The starting design was a 122-residue nanobody with no reliably predicted position on its target, the 50S ribosomal protein L7ae.

Target sequence: MNKILSILGLCMKAGLLSAGDASAENAIKSQNAKLVIVADDASANTKKKFYNSCEFYKVKIVYYGNKEELGKAVGKAERSVMAVCDDGFTKKLEGLLEA

Starting nanobody: EVQLVESGGGLVQPGGSLTLSCAASGFNVSRYLIAWYRQAPGKKRELVAGIIGDVIIKYMDSVKGRFTISRDNAKNSVYLQMNSLRAEDTAVYYCARSSYGHWDNPDAYDSWGQGTLVTVSS

Predicted starting complex, target first:
Amino acid sequence: MNKILSILGLCMKAGLLSAGDASAENAIKSQNAKLVIVADDASANTKKKFYNSCEFYKVKIVYYGNKEELGKAVGKAERSVMAVCDDGFTKKLEGLLEA
Amino acid sequence: EVQLVESGGGLVQPGGSLTLSCAASGFNVSRYLIAWYRQAPGKKRELVAGIIGDVIIKYMDSVKGRFTISRDNAKNSVYLQMNSLRAEDTAVYYCARSSYGHWDNPDAYDSWGQGTLVTVSS
């Protein structure tokens, strides 16, 4: 499991990750989300929905991984979308995503 | 190191076509917003086109229907196909990267290429 996926798992264990479409959208709208991650193999509708929400609420968004590996990293079934709700984890993830 | 390198600029007649390329290194283009900006002499940089993901695309109004932005993940590159070029399209074209979707805010972009000159002249 690579470093990005490992950090997402730690974020989930800390209670600072909203994994899933509905949970991520609620985190965006409530201003809790600091970074949204959308799977590269998410549907076109899902990608557009979360891009639009993130643009409106001024939340950072990246496209990374696939549904299967994202879900597995956080101990769940497939996940198209997740929201990181912590500045510290976000900074770590941003650094790794840039590498 | 994050780098963006533009190429494909040149002199072309009105009505002509050019393809601009933006080769990225140090990051994966599929993860970020990539935009083409242009700057004519004495003017501010303005958004031309942008892409994030494989389905989210933005164009400025004056280039819609004439320009097409696309991405090739295997070559880690973004392209701008410019058709039906006009004198007003003359500018230095820049490729830029951002991690969020404020298309028309240059301050949201954290990496810029050196630019490639496009001249549309009879």

Every structure and every effect on binding described here was computed, not measured. Residues are numbered sequentially along each chain rather than by an antibody scheme, and all mutations were in the nanobody.

## Candidate 1: Gly101Ala and Trp103Ile

The predicted verdict on Gly101Ala with Trp103Ile was improved binding. The nanobody now had a defined pose, with its CDR3 loop placing Ala101 against the target's helical Tyr51, Cys54 and Glu55, while Ile103 skimmed Tyr51 and Glu55. Alanine's methyl may have added packing and steadied the loop, though removing the bulky tryptophan could also have helped. This candidate became the current lead.

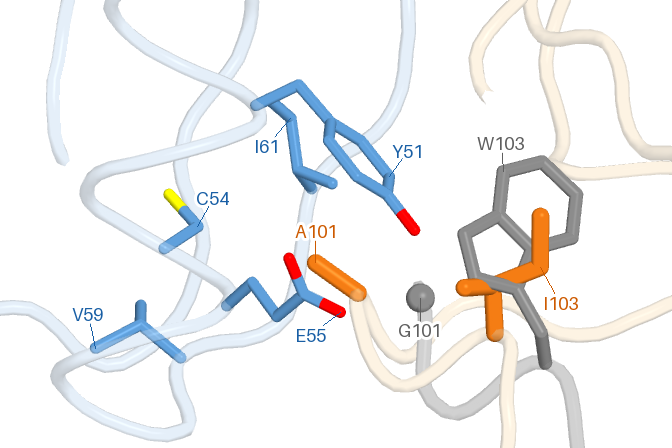
Gly101Ala and Trp103Ile, with old side chains in gray, new ones in orange, and target residues including Tyr51, Cys54 and Glu55 in blue. Here and below, any dashes link polar atoms that lie close in one sampled model; the text counts only contacts that most of the models share.

## Candidate 2: Ile56Met and Ser99Asp

For Ile56Met with Ser99Asp, computed binding was far weaker than the current lead's. In CDR2, Ile56 had grazed target Lys48, and in CDR3, Ser99 had hydrogen-bonded backbone to backbone with target Ile61. No dependable pose remained. A charge beside that backbone pairing may be costly, but the methionine could share the blame.

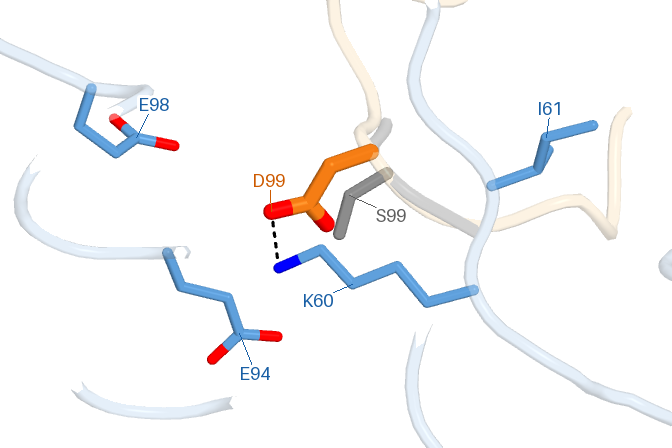
Ser99Asp with target Lys60, Ile61, Glu94 and Glu98.

## Candidate 3: His102Ser and Asp104Thr

The modelled effect of His102Ser with Asp104Thr, both in CDR3, was unfavorable for binding. His102 had lightly touched target Tyr51, Glu55 and Lys58, while Asp104 had sat near the similarly charged Glu55. Relieving repulsion would ordinarily help, yet the pose became uncertain, and the contacts offered no clear explanation.

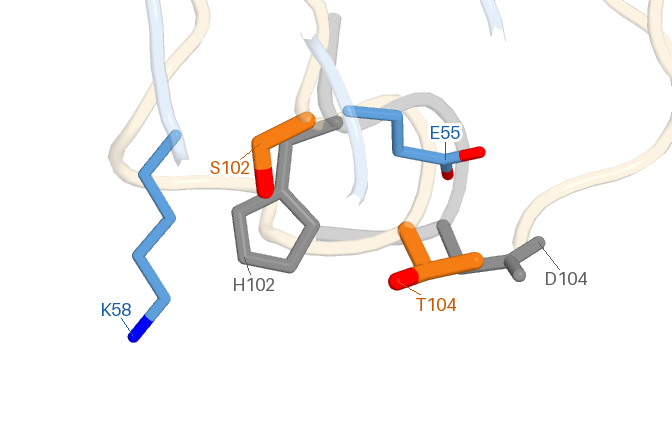
His102Ser and Asp104Thr with target Glu55 and Lys58.

## Candidate 4: Arg31Met and Ala101Phe

Arg31Met with Ala101Phe was predicted to weaken binding sharply. Arg31, in CDR1, had paired backbones with target Tyr63, rested against Tyr63, Tyr64 and Leu97, and hydrogen-bonded to Leu97's backbone. The mutant could not be placed reliably. A phenyl ring may have been too large for alanine's spot on the target helix, though neither mutation was tested alone.

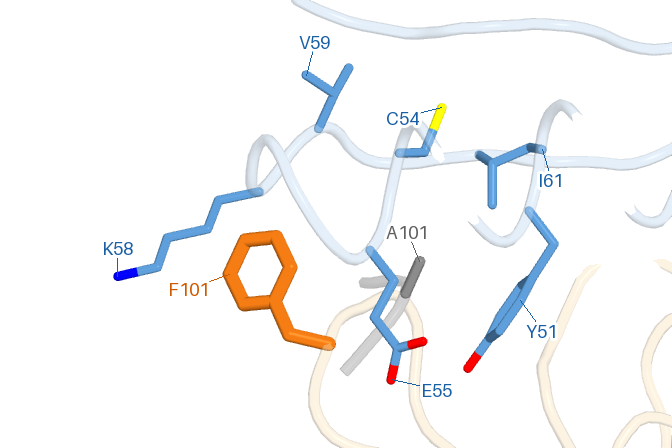
Ala101Phe with target residues including Tyr51, Cys54 and Glu55.

## Candidate 5: Arg97Lys and Ala101Tyr

The computed verdict on Arg97Lys with Ala101Tyr was reduced binding. Arg97, in CDR3, had formed a salt bridge with target Glu98, but this candidate had no settled pose. Lysine keeps the charge with less reach, while tyrosine adds a large ring against the helix. Either could have hurt.

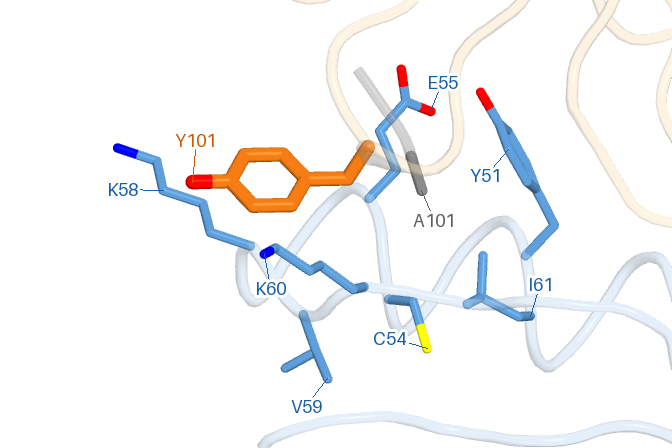
Ala101Tyr with target residues including Tyr51, Cys54, Glu55 and Lys58.

## Candidate 6: Asp54Gln

With Asp54Gln, predicted binding fell below the current lead's. This CDR2 aspartate had made a salt bridge to target Lys47, which neutral glutamine only brushed. The nanobody's Val55 and Ile56 gained packing on the target helix, and Ile57 left target Tyr51. The new packing apparently could not replace the charge pair.

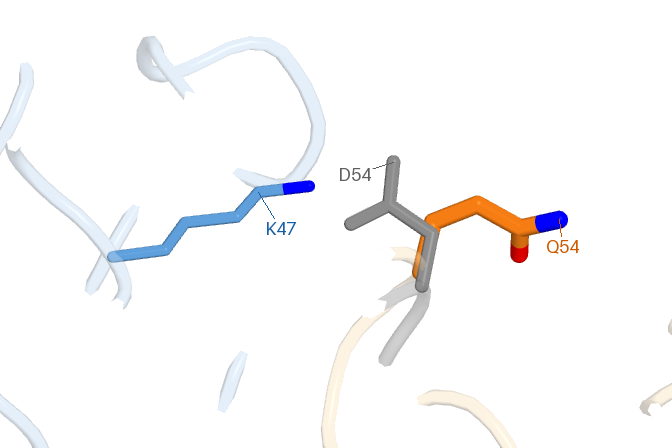
Asp54Gln with target Lys47.

## Candidate 7: Ser30Tyr

The predicted effect of Ser30Tyr was roughly neutral for binding. In CDR1, serine had just reached target Tyr63. Tyrosine lay against target Asp40 and Tyr63 and hydrogen-bonded to Lys47 and the backbone of Asp40. The extra contacts brought no evident benefit, so the lead kept serine.

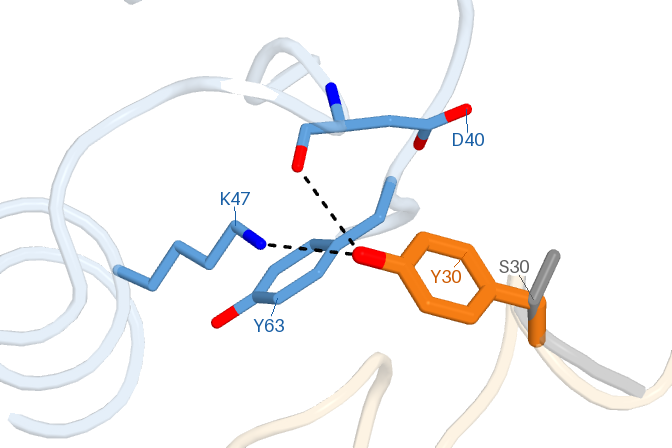
Ser30Tyr with target Asp40, Lys47 and Tyr63.

## Candidate 8: Gly26Asn and Ile103Val

Gly26Asn with Ile103Val left modelled binding about the same. Position 26, in CDR1, only grazed target Glu98 before and after. Val103 made backbone hydrogen bonds to target Tyr51 and Glu55, which isoleucine had merely skimmed. Neither mutation was carried forward.

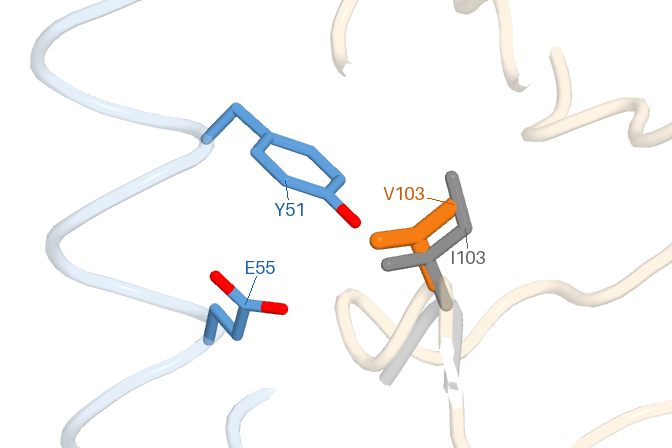
Ile103Val with target Tyr51 and Glu55.

## Candidate 9: Ile52Val and Ala101Asp

The predicted verdict on Ile52Val with Ala101Asp was greatly reduced binding. Ile52, in CDR2, had nestled against target Tyr51 and Tyr63, and Ala101 against Tyr51, Cys54 and Glu55. No trustworthy pose survived. Valine may have thinned the hydrophobic packing, while aspartate would have brought a negative charge close to target Glu55.

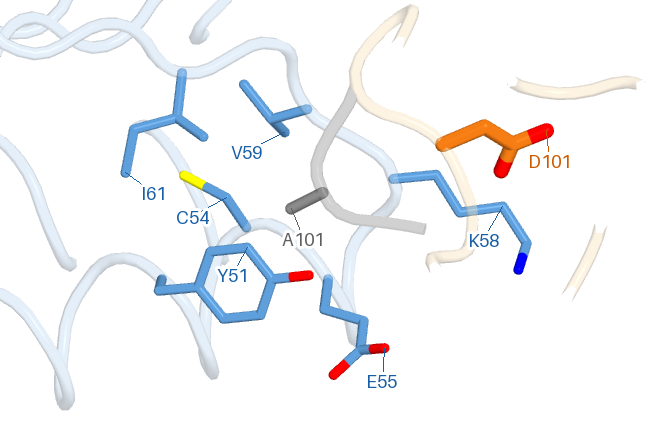
Ala101Asp laid onto the earlier design's pose, with target residues including Tyr51, Cys54 and Glu55.

## Candidate 10: Asp54Lys

For Asp54Lys, computed binding was weaker than the current lead's. The salt bridge to target Lys47 gave way to a glancing contact. Again the nanobody's Val55 and Ile56 gained helix packing while Ile57 lost it. Since neutral and positive replacements both fared worse, the negative charge probably mattered.

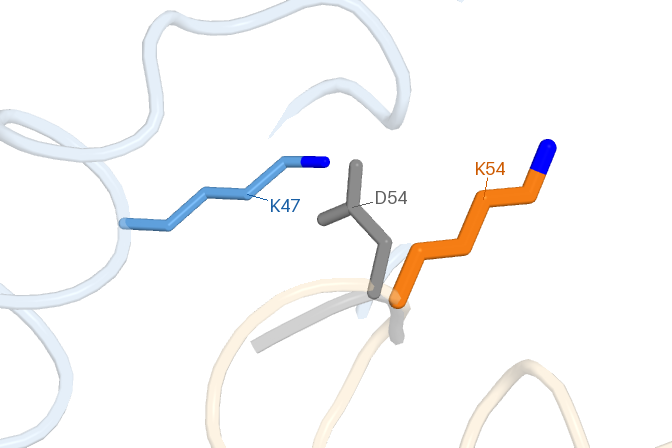
Asp54Lys with target Lys47.

## Candidate 11: Arg31Asn and Ser99Thr

The modelled effect of Arg31Asn with Ser99Thr was strongly favorable for binding. Asn31 gave up arginine's packing and its bond to target Leu97, but kept the backbone pairing with Tyr63 and added a hydrogen bond to that residue's backbone. Thr99 stayed paired with target Ile61 and now leaned on Lys60. Elsewhere, framework Val2 met target Glu98, and Asp104 no longer sat near target Glu55.

Asparagine's amide and threonine's preference for extended backbones both plausibly suit an exposed strand, but their contributions were not separated. This candidate became the current lead.

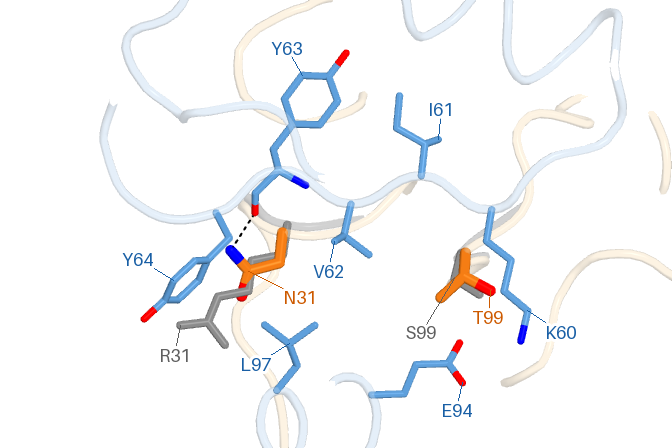
Arg31Asn and Ser99Thr with target residues including Lys60, Ile61, Tyr63 and Leu97.

## Candidate 12: Ile52Phe

Ile52Phe was predicted to improve binding greatly. Phenylalanine kept isoleucine's contacts with target Tyr51 and Tyr63 and also reached Ile61 and Val62, suggesting that the ring better filled a hydrophobic patch between helix and strand. Nearby, Val55 settled on target Ala44 and Ile56 on target Lys48 and Tyr51, while Ile57 left Tyr51. The mutation joined the current lead.

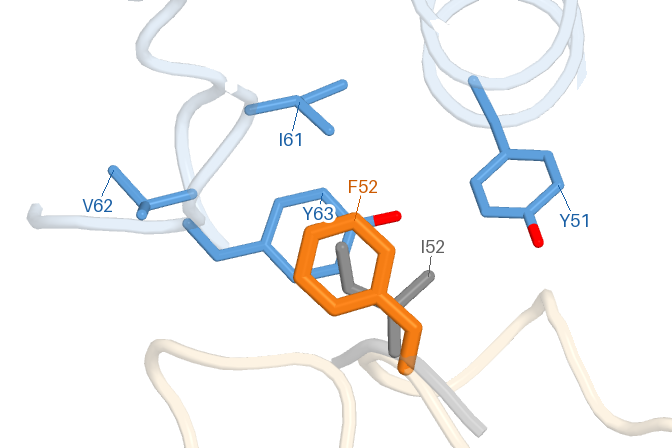
Ile52Phe with target Tyr51, Ile61, Val62 and Tyr63.

## Candidate 13: Ile103Val

The computed verdict on Ile103Val alone was reduced binding. Both side chains only brushed target Tyr51, so local contacts explained little. In CDR2, Val55 lost packing on target Ala44 and Lys48, Ile56 lost Lys48, and Ile57 returned to Tyr51. The same mutation had looked neutral alongside Gly26Asn in an earlier lead, so its cost may depend on context.

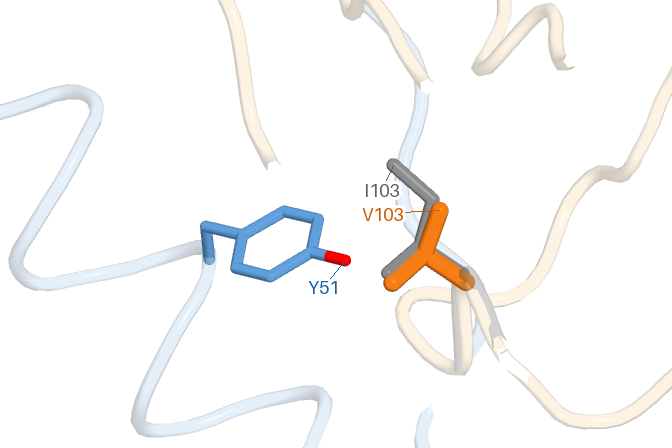
Ile103Val with target Tyr51.

## Candidate 14: Arg97Tyr and Tyr100Gln

With Arg97Tyr and Tyr100Gln, predicted binding fell far below the current lead's. Tyr97 touched and hydrogen-bonded to target Glu98 but could not form arginine's salt bridge. Tyr100 had covered the target's Lys58, Val59 and Lys60 loop, whereas glutamine scarcely reached Lys60. The nanobody's Val55 and Ile56 also lost packing. Both CDR3 mutations plausibly contributed.

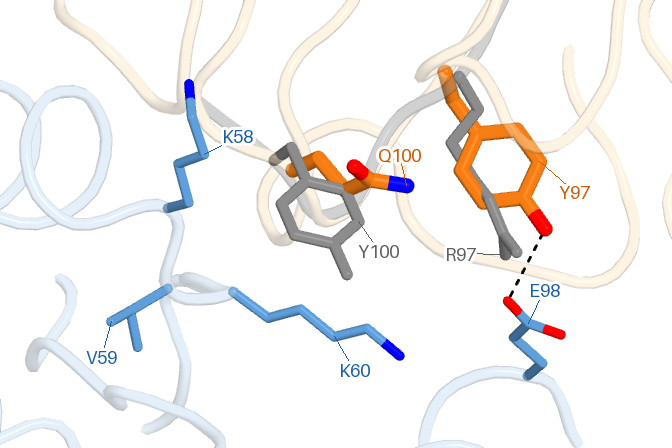
Tyr100Gln and Arg97Tyr with target Lys58, Val59, Lys60 and Glu98.

## Candidate 15: Ser30Tyr and Thr99Arg

The modelled effect of Ser30Tyr with Thr99Arg was strongly unfavorable for binding. Ser30 had grazed target Asp40 and Tyr63, and Thr99 had engaged target Lys60 and Ile61, but now no reliable pose emerged. Ser30Tyr alone had been tolerated in an earlier lead, so suspicion fell on the long, positive arginine beside target Lys60.

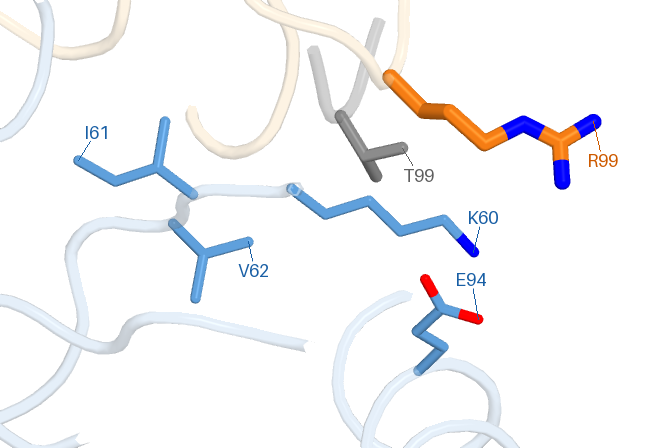
Thr99Arg with target Lys60, Ile61, Val62 and Glu94.

## Candidate 16: Leu33Ile and Phe52Gly

Leu33Ile with Phe52Gly was predicted to weaken binding. Position 33, in CDR1, stayed against target Tyr51, but Gly52 retained only a faint touch on target Tyr63. Among other shifts, the nanobody's Asn31, Ile57 and Thr99 gained packing while Tyr32 and Ile56 lost it. Removing the ring was the likelier cause of the decline.

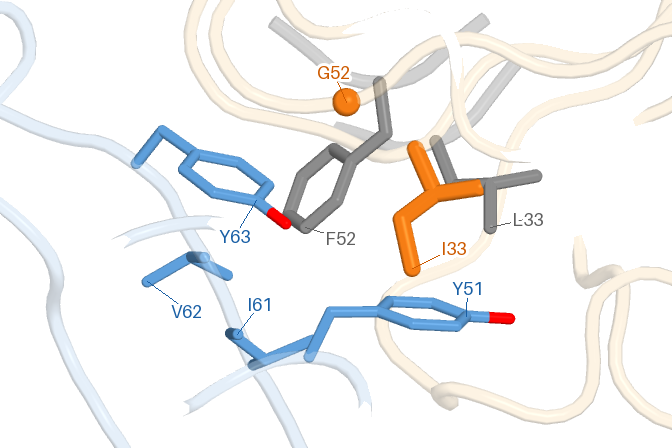
Phe52Gly and Leu33Ile with target Tyr51, Ile61, Val62 and Tyr63.

## Candidate 17: Ile56Asp and Ala101Thr

The predicted verdict on Ile56Asp with Ala101Thr was greatly reduced binding. Ile56 had rested on target Lys48 and Tyr51, whereas aspartate made no lasting contact. Thr101 kept alanine's backbone hydrogen bond to target Tyr51 and added a bond to Glu55's backbone, but lost Cys54. The nanobody's Tyr32, Val55 and His102 also lost packing, and its Asp110 approached the like charge of target Glu98. Lost hydrophobic contact, crowding at the helix or both may have been responsible.

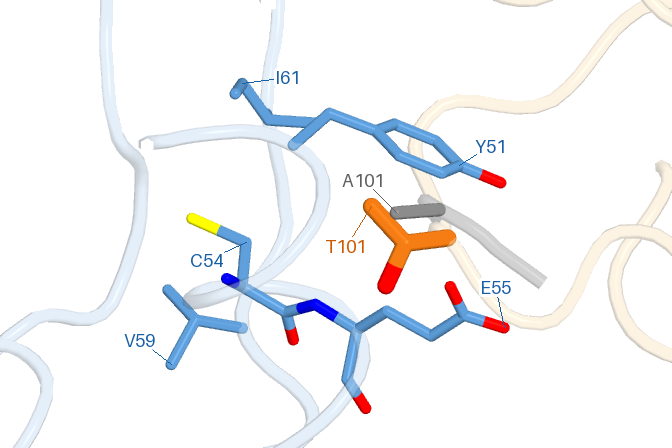
Ala101Thr with target residues including Tyr51, Cys54 and Glu55.

## What this target wants

The best design was candidate 12, carrying Arg31Asn, Ile52Phe, Ser99Thr, Gly101Ala and Trp103Ile. It was predicted to bind far better than the start, with a confidently modelled interface.

Its sequence: EVQLVESGGGLVQPGGSLTLSCAASGFNVSNYLIAWYRQAPGKKRELVAGIFGDVIIKYMDSVKGRFTISRDNAKNSVYLQMNSLRAEDTAVYYCARSTYAHIDNPDAYDSWGQGTLVTVSS

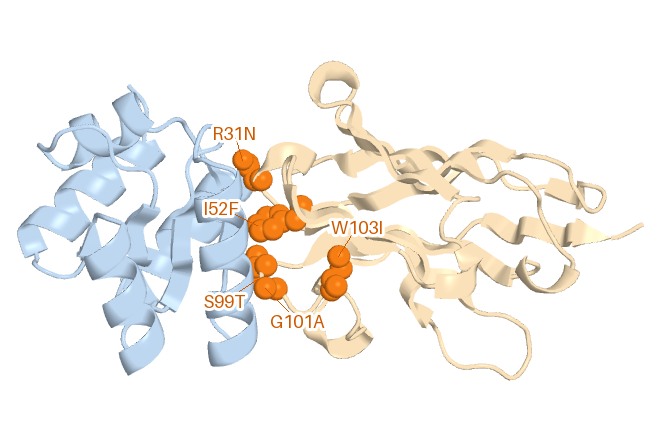
The whole complex, with the target in pale blue, the nanobody in pale orange, and side chains that differ from the start as orange spheres.

The predictions favor a binder that pairs with the target's strand while covering the neighboring helix. On the nanobody, that means modest, uncharged side chains such as Asn31 and Thr99, whose backbones meet target Tyr63 and Ile61. It also means an aromatic ring at position 52, the only gain traced to a single mutation, spanning target Tyr51 and the strand.

Along the helix, the predictions favor a small alanine at nanobody position 101, with hydrophobic support from Leu33, Val55 and Ile56, and isoleucine over valine at 103. The nanobody's Tyr100 and His102 lay their rings around target Lys58, while Asp54 and Arg97 supply opposite charges for target Lys47 and Glu98.

The predictions argue against giving up Asp54's charge. Less certainly, since these mutations came in pairs, they disfavor anything larger than alanine at 101, a charge at 56 or 99, replacing Arg97, and removing the rings at 52, 100 or 102. Extra contacts alone, as Ser30Tyr showed, need not improve predicted binding.